Researcher: The target is a NERD domain-containing protein from Macrococcus, with this sequence: MQFIVRIPSQQVYSFMHLKHRYHFNDTNVRDLEKKELGYIHEVIADELIHAHFGNDPCIYLTDLNYIINYTQVQIDSILIIENTLYIFEVKYFNFDLTYNGELYYLANGEALHSLSNQLEKIKKLMRSVFEYKVDVIIVKPFFTNKDQKIYSKHADHYLTMHNYKAFFNSIEKPKFYNQAVAAELI

The starting minibinder is: MKKTKKEKLLEKQEKEEEKYIARFIELAKKIVYGENAEKAREELREALIEFGDNEDKQKYEIKKV

Folding the sequences together gives this model.
Amino acid sequence: MQFIVRIPSQQVYSFMHLKHRYHFNDTNVRDLEKKELGYIHEVIADELIHAHFGNDPCIYLTDLNYIINYTQVQIDSILIIENTLYIFEVKYFNFDLTYNGELYYLANGEALHSLSNQLEKIKKLMRSVFEYKVDVIIVKPFFTNKDQKIYSKHADHYLTMHNYKAFFNSIEKPKFYNQAVAAELI
Amino acid sequence: MKKTKKEKLLEKQEKEEEKYIARFIELAKKIVYGENAEKAREELREALIEFGDNEDKQKYEIKKV
């Protein structure tokens, strides 16, 4: 697997290295701690993917930023296996979800539109750019909190710490690096 | 209250998973802070493989009950 290690944002990097030496105000500390925890779970997911695919001819890209129709879209990770793009969005939540196959809902019944809209934006973007360059584009949120419950009949639409291995094992072993597609994403 | 065999297996699974998750976070922090990052990456990958294998074993054991 070709993989360039994930680099934290300057804000997160500064917080991680200075939080014991510098006083941050309480609002900033809570926000930065959430960002640090999110970054830690992204690193865990990166190494999990490396553990499964590290000896395979595939390409793993992280922290991709695009501008489409004057809107910035951030993508956590893309795993390129031959002519298939696997796009993972790492989510660490301390709350449960219900998923009906289209929308994610909170326990109070309100739709979590921020998650559903993010995933739809990524799908639409990647299909519009890569429709004729790859055979398949798969977008999955990866919920890394093992204690989070997701009530759904559509567990094949997302990854968890309980189903990721079965999904990765279902992927046929790649035979070549798709350097051309990777060059389009960089 | 008396626990069923299934409830005992689920509790054991939960405790083992907690230990793995704590280990993953510890190793990921070492990677992020650059403290022997390459060694910590190798250890984290090994721990993640063990976690996946243990989840498979536990699913099989629980399914039998």
């Amino acid at each position: 697997m070709q993989f360039i290690v994930r680099i934290p944002s300057q804000q997160v990097y500064s917080f991680m290295h200075l939080k014991h030496r510098y006083h941050f105000n309480d609002t900033n500390v809570r926000d930065l701690e959430k960002k640090e925890l999110g970054y830690i779970h992204e690193v865990i997911a990166d190494e999990l993917i490396h553990a499964h695919f590290g000896n395979d001819p595939c390409i793993y890209l992280t922290d991709l930023n695009y501008i489409i129709n004057y809107t910035q879209v951030q993508i956590d990770s893309i795993l390129i296996i031959e002519n298939t793009l696997y796009i993972f969005e790492v989510k660490y939540f301390n709350f449960d979800l219900t998923y009906n196959g289209e929308l994610y809902y909170l326990a109070n019944g309100e739709a979590l539109h921020s998650l559903s809209n993010q995933l739809e934006k990524i799908k639409k973007l990647m299909r519009s750019v890569f429709e004729y360059k790859v055979d398949v584009i798969i977008v999955k949120p990866f919920f890394t909190n093992k204690d989070q419950k997701i009530y759904s009949k559509h567990a094949d639409h997302y990854l968890t710490m309980h189903n990721y291995k079965a999904f990765f094992n279902s992927i046929e072993k790649p035979k070549f690096y798709n350097q051309a597609v990777a060059a389009e994403l960089i | 209250m008396k626990k069923t065999k299934k409830e005992k297996l689920l509790e054991k699974q939960e405790k083992e998973e907690e230990k793995y998750i704590a280990r993953f976070i510890e190793l990921a922090k070492k990677i992020v802070y650059g403290e022997n990052a390459e060694k910590a990456r190798e250890e984290l990958r090994e721990a993640l493989i063990e976690f996946g294998d243990n989840e498979d074993k536990q699913k099989y054991e629980i399914k039998k009950v």

Modeller: All structures here are computed, so every effect on binding is a prediction rather than a measurement.

Researcher: What does the binder swap L48->G do?

Modeller: It is predicted to impair binding severely. The binder's L48, in its second helix, rests against the target's E47 and L48, and with glycine the model finds no reliable placement. Losing the side chain probably leaves a gap and may also loosen the helix.

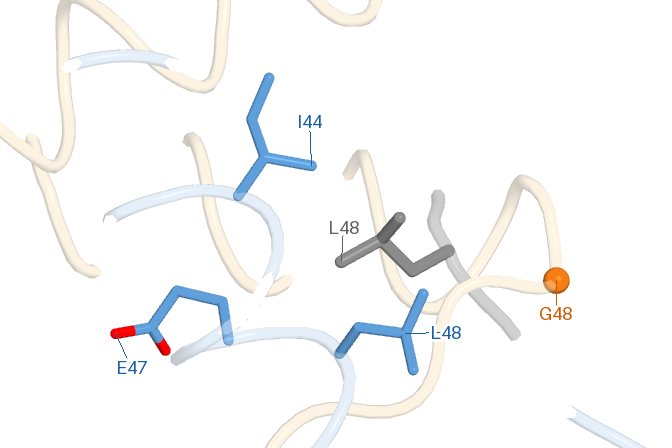
L48->G overlaid on the earlier pose near target I44, E47 and L48, with the old side chain gray, the new one orange and target residues blue. Only one of the repeated predictions is pictured each time, with dashes for its possible hydrogen bonds; the description keeps to bonds found in a majority of the models.

Researcher: What about L44->F?

Modeller: This mutant is far less likely to bind, by the model. L44, a turn earlier in that helix, lies against target E47. Phenylalanine leaves the pose uncertain despite being hydrophobic too, suggesting that leucine's shape matters.

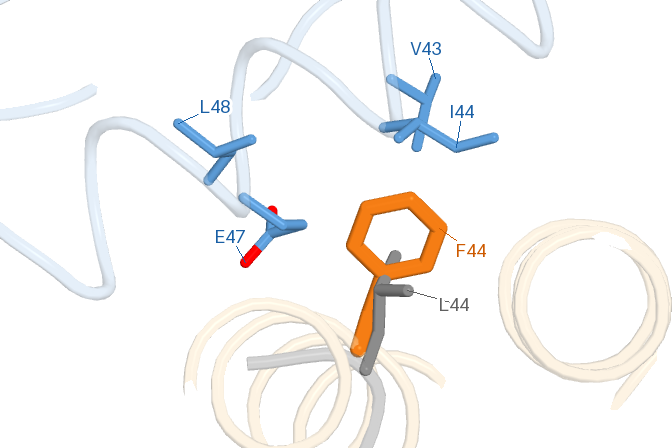
L44->F overlaid on the earlier pose near target V43, I44, E47 and L48.

Researcher: And E55->V?

Modeller: That is predicted to boost binding. E55, further along the second helix, hydrogen-bonds to H162 in a target loop. Valine packs against that histidine instead, while binder E17 gains a hydrogen bond to it. H162 thus keeps a polar partner and acquires a nonpolar neighbor, which may explain the gain. This becomes the best design so far.

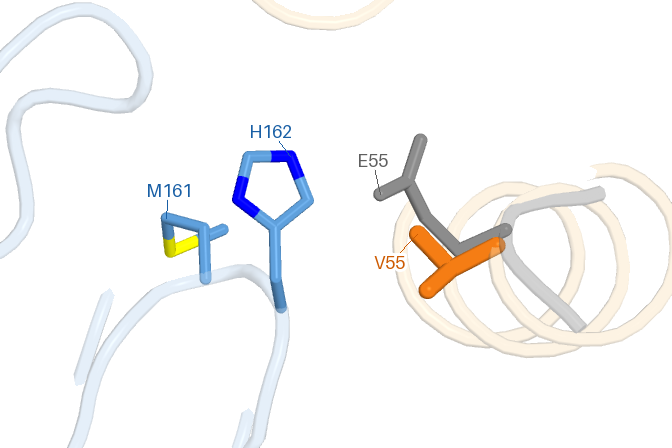
E55->V beside target M161 and H162.

Researcher: With V55 in place, how does R41->Q fare?

Modeller: Predicted binding diminishes sharply. R41, in the second helix, touches target V5 and forms a salt bridge with E47. Glutamine is shorter and neutral, so it probably cannot fill either role, and no dependable pose emerges.

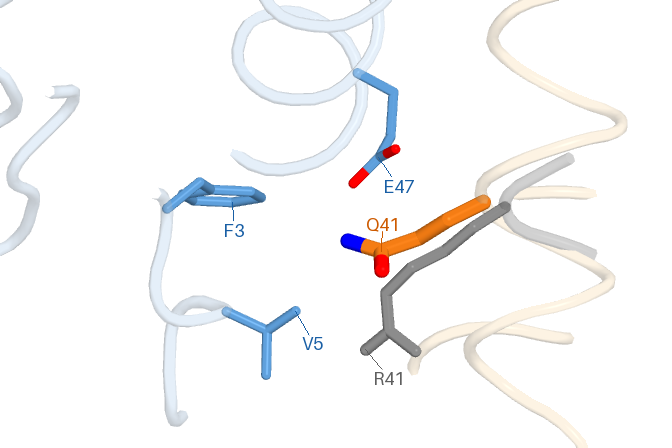
R41->Q overlaid on the earlier pose near target F3, V5 and E47.

Researcher: What happens with L44->W?

Modeller: The model makes it much less likely to bind. Leucine's contact with target E47 gives way to an unresolved interface. As with phenylalanine, a rigid ring may be a poor fit here.

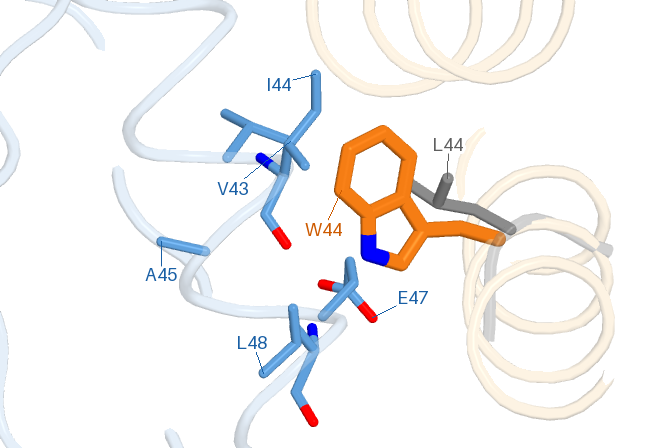
L44->W overlaid on the earlier pose near target V43, I44, E47 and L48.

Researcher: How about G52->R?

Modeller: It is predicted to impair binding greatly. G52, in the second helix, only grazes target Y164 and K165, yet arginine leaves no trustworthy pose. There may be little room, and a positive charge near K165 could add repulsion.

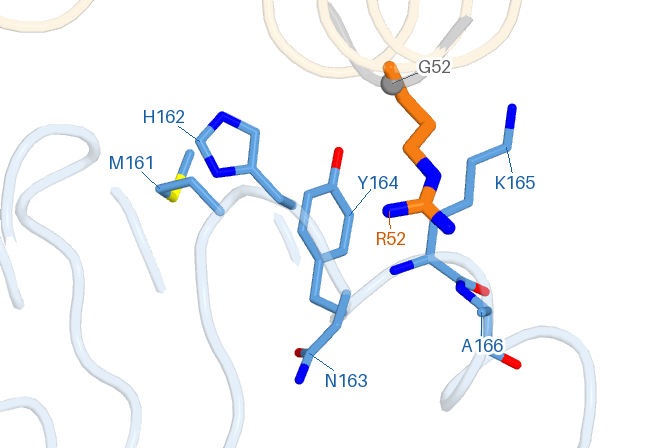
G52->R overlaid on the earlier pose near target H162, Y164 and K165.

Researcher: What does F51->L do?

Modeller: This mutant is far less likely to bind, by the model. The neighboring F51 sets its ring against target M161 and Y164. With leucine the placement is uncertain, perhaps because a smaller side chain cannot cover that nonpolar surface.

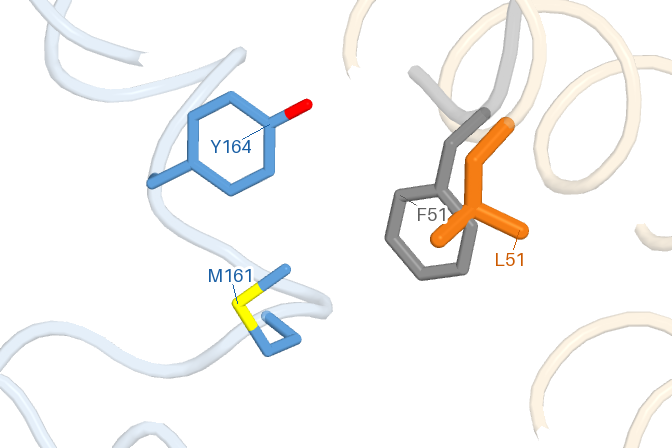
F51->L overlaid on the earlier pose near target M161 and Y164.

Researcher: And R45->T?

Modeller: A large drop in binding is predicted. From the second helix, R45 lies along target E47, H50 and A51, forming a salt bridge with E47 and a hydrogen bond with H50. Threonine lacks the reach and charge, which plausibly explains why the model cannot settle on a complex.

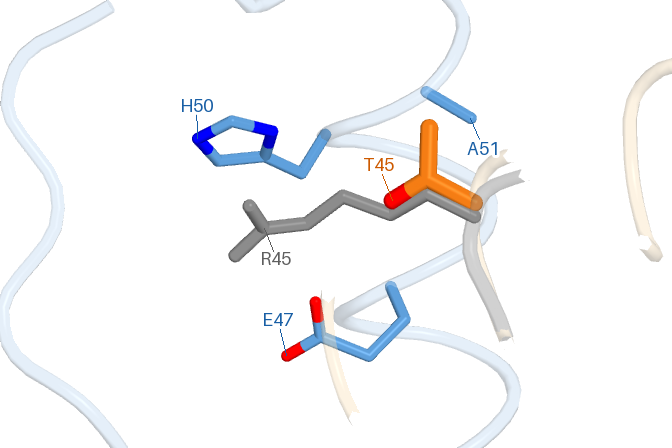
R45->T overlaid on the earlier pose near target E47, H50 and A51.

Researcher: What is the prediction for L44->Y?

Modeller: It is predicted to diminish binding steeply. No reliable arrangement replaces leucine's packing on target E47. Tyrosine's hydroxyl could in principle bond to glutamate, but it apparently does not offset the changed shape.

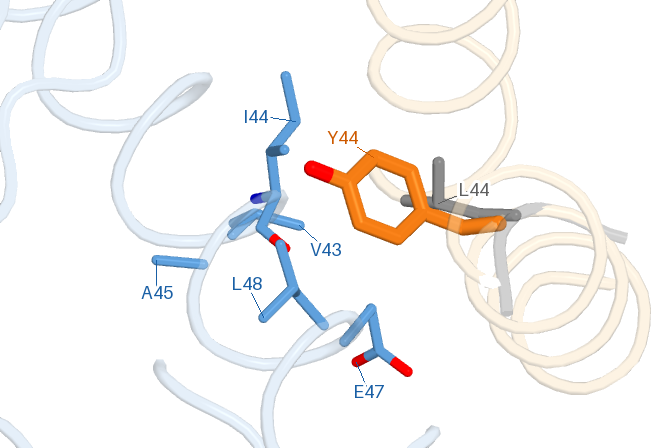
L44->Y overlaid on the earlier pose near target V43, I44, E47 and L48.

Researcher: How does I31->R fare?

Modeller: By the model, it is much less likely to bind. I31, in the first helix, meets V43 on a target helix. Arginine yields no convincing pose, probably because a long, charged side chain suits that hydrophobic contact poorly.

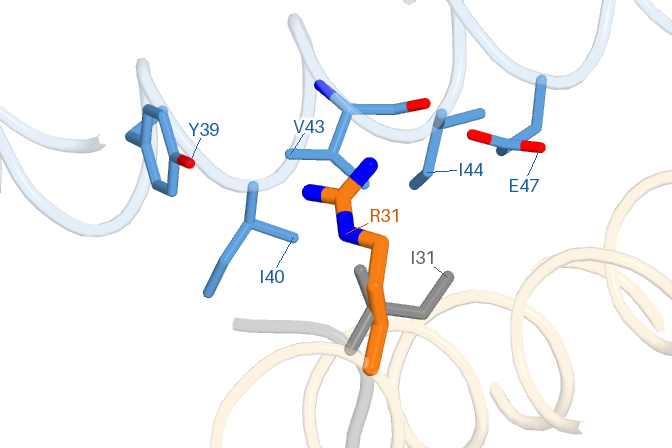
I31->R overlaid on the earlier pose near target Y39, I40, V43 and I44.

Researcher: What about I21->F?

Modeller: That swap is predicted to improve binding. I21, in the first helix, leans on K146 in a target loop. Phenylalanine keeps that contact and also reaches M161, although binder F51 loses its packing on Y164. The broader nonpolar coverage seems to outweigh that loss. The best design so far now carries F21 and V55.

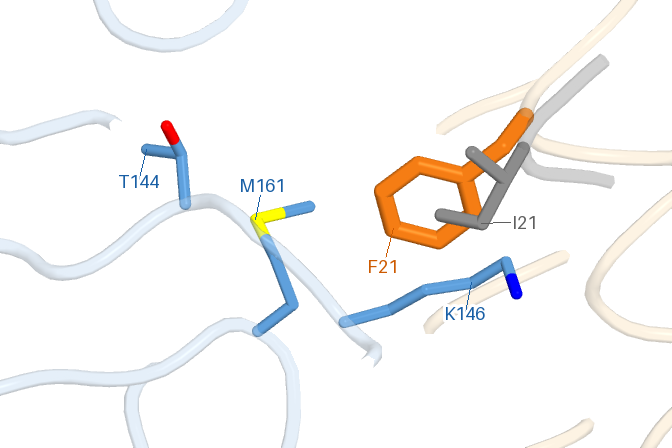
I21->F beside target T144, K146 and M161.

Researcher: On that background, what does L44->K do?

Modeller: It is predicted to impair binding heavily. Leucine's neighbor, target E47, might seem to invite a positive charge, but lysine gives no dependable pose. Taken with the aromatic swaps, this suggests the site needs a compact, branched, nonpolar side chain.

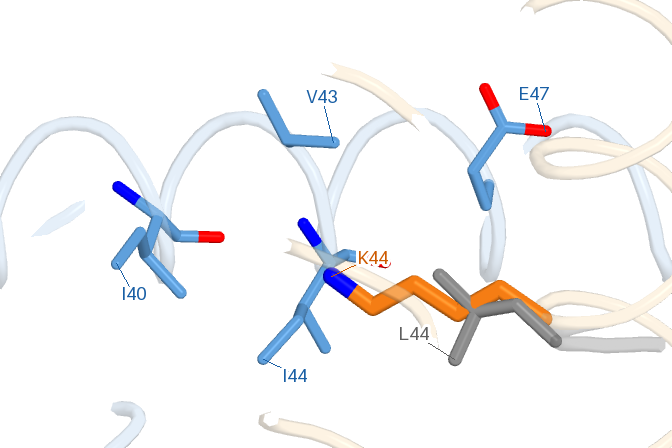
L44->K overlaid on the earlier pose near target I40, V43, I44 and E47.

Researcher: And F24->Y?

Modeller: The mutant is far less likely to bind, by the model. F24, in the first helix, sits against target I44, whereas tyrosine only brushes I44 and M161. Binder Y33 picks up a hydrogen bond to target K19, without making up the loss. The added hydroxyl probably disturbs a close hydrophobic fit.

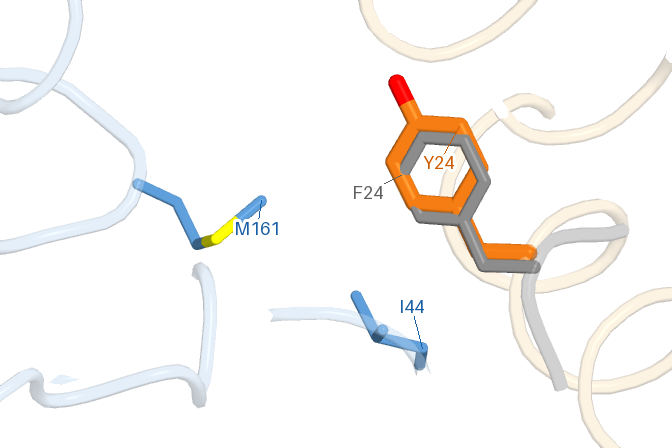
F24->Y beside target I44 and M161.

Researcher: What happens with E14->K?

Modeller: Predicted binding is essentially unchanged. E14, in the first helix, sits near the like charge of target D147. Lysine removes that pairing but finds no lasting partner, while binder Y33 again bonds to target K19. The repulsion presumably costs little, and the best design so far keeps E14.

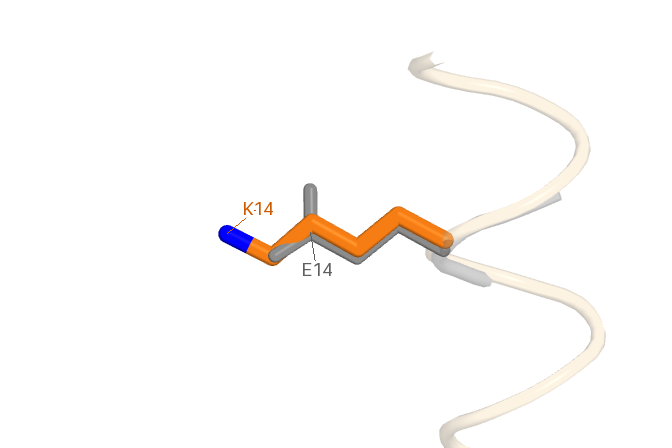
E14->K, with no target residue close enough to be drawn.

Researcher: How about E18->D?

Modeller: It is about as likely to bind, by the model. E18, a turn further on, scarcely reaches target K146. Aspartate forms a salt bridge with K146 but also comes close to the negative D147, so attraction and repulsion may cancel. The swap is not kept.

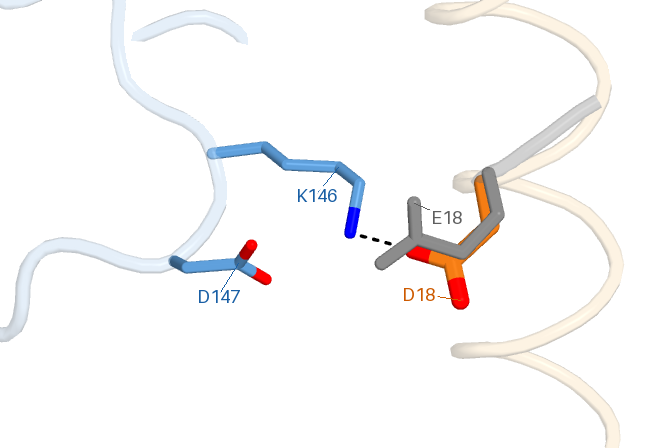
E18->D beside target K146 and D147.

Researcher: What does Y33->R do?

Modeller: The model predicts little change in binding. Y33, in the first helix, packs against target M16 and hydrogen-bonds to its backbone and to E36. Arginine gives up M16, makes a salt bridge with E36 and approaches the positive K19, while binder F51 regains Y164. These changes appear to balance, and Y33 stays.

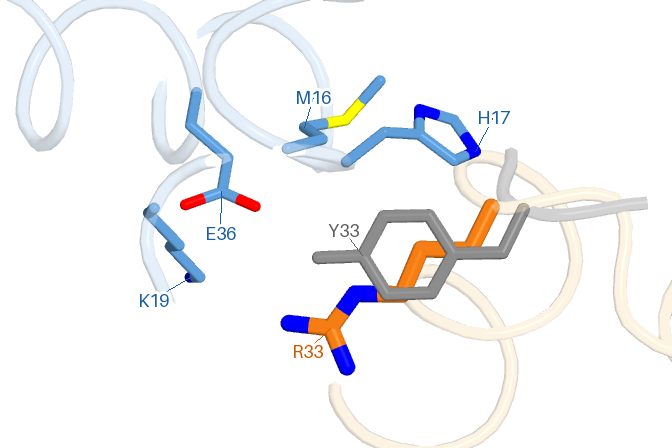
Y33->R beside target M16, H17, K19 and E36.

Researcher: Which design is best overall?

Modeller: The I21->F/E55->V mutant, which is far more likely to bind than the starting design, by the model, and has a confidently predicted interface. Its sequence is: MKKTKKEKLLEKQEKEEEKYFARFIELAKKIVYGENAEKAREELREALIEFGDNVDKQKYEIKKV

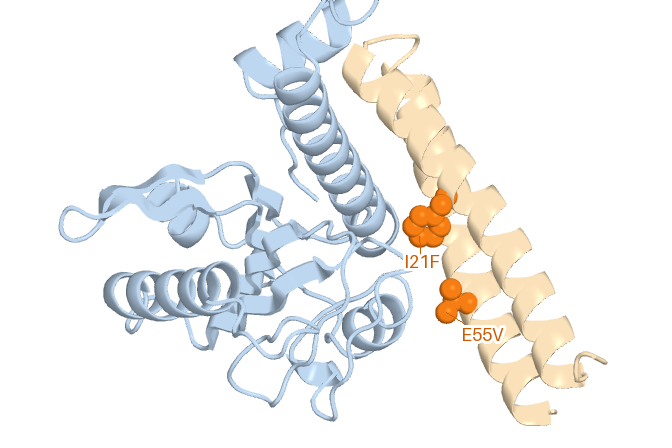
The final complex, with the target pale blue, the binder pale orange and the side chains changed by I21->F/E55->V as orange spheres.

Researcher: What does this target want from a binder?

Modeller: The predictions favor closely fitted nonpolar side chains along the target helix bearing V43, I44, E47 and L48. On the binder, that means phenylalanine at 24, isoleucine at 31 and leucines at 44 and 48. They also favor long, positive arginines at 41 and 45 near target E47, though only R45 shows a salt bridge in the final model.

Around target M161 and H162, the preference is for phenylalanines at binder positions 21 and 51, valine at 55 and glycine at 52. Binder positions 14, 18 and 33 tolerate the swaps tried, with no predicted gain.

The changes to avoid are shrinking the side chains at 41, 45, 48 or 51, adding a hydroxyl at 24, placing arginine at 31 or 52, and putting a ring or a positive charge at 44.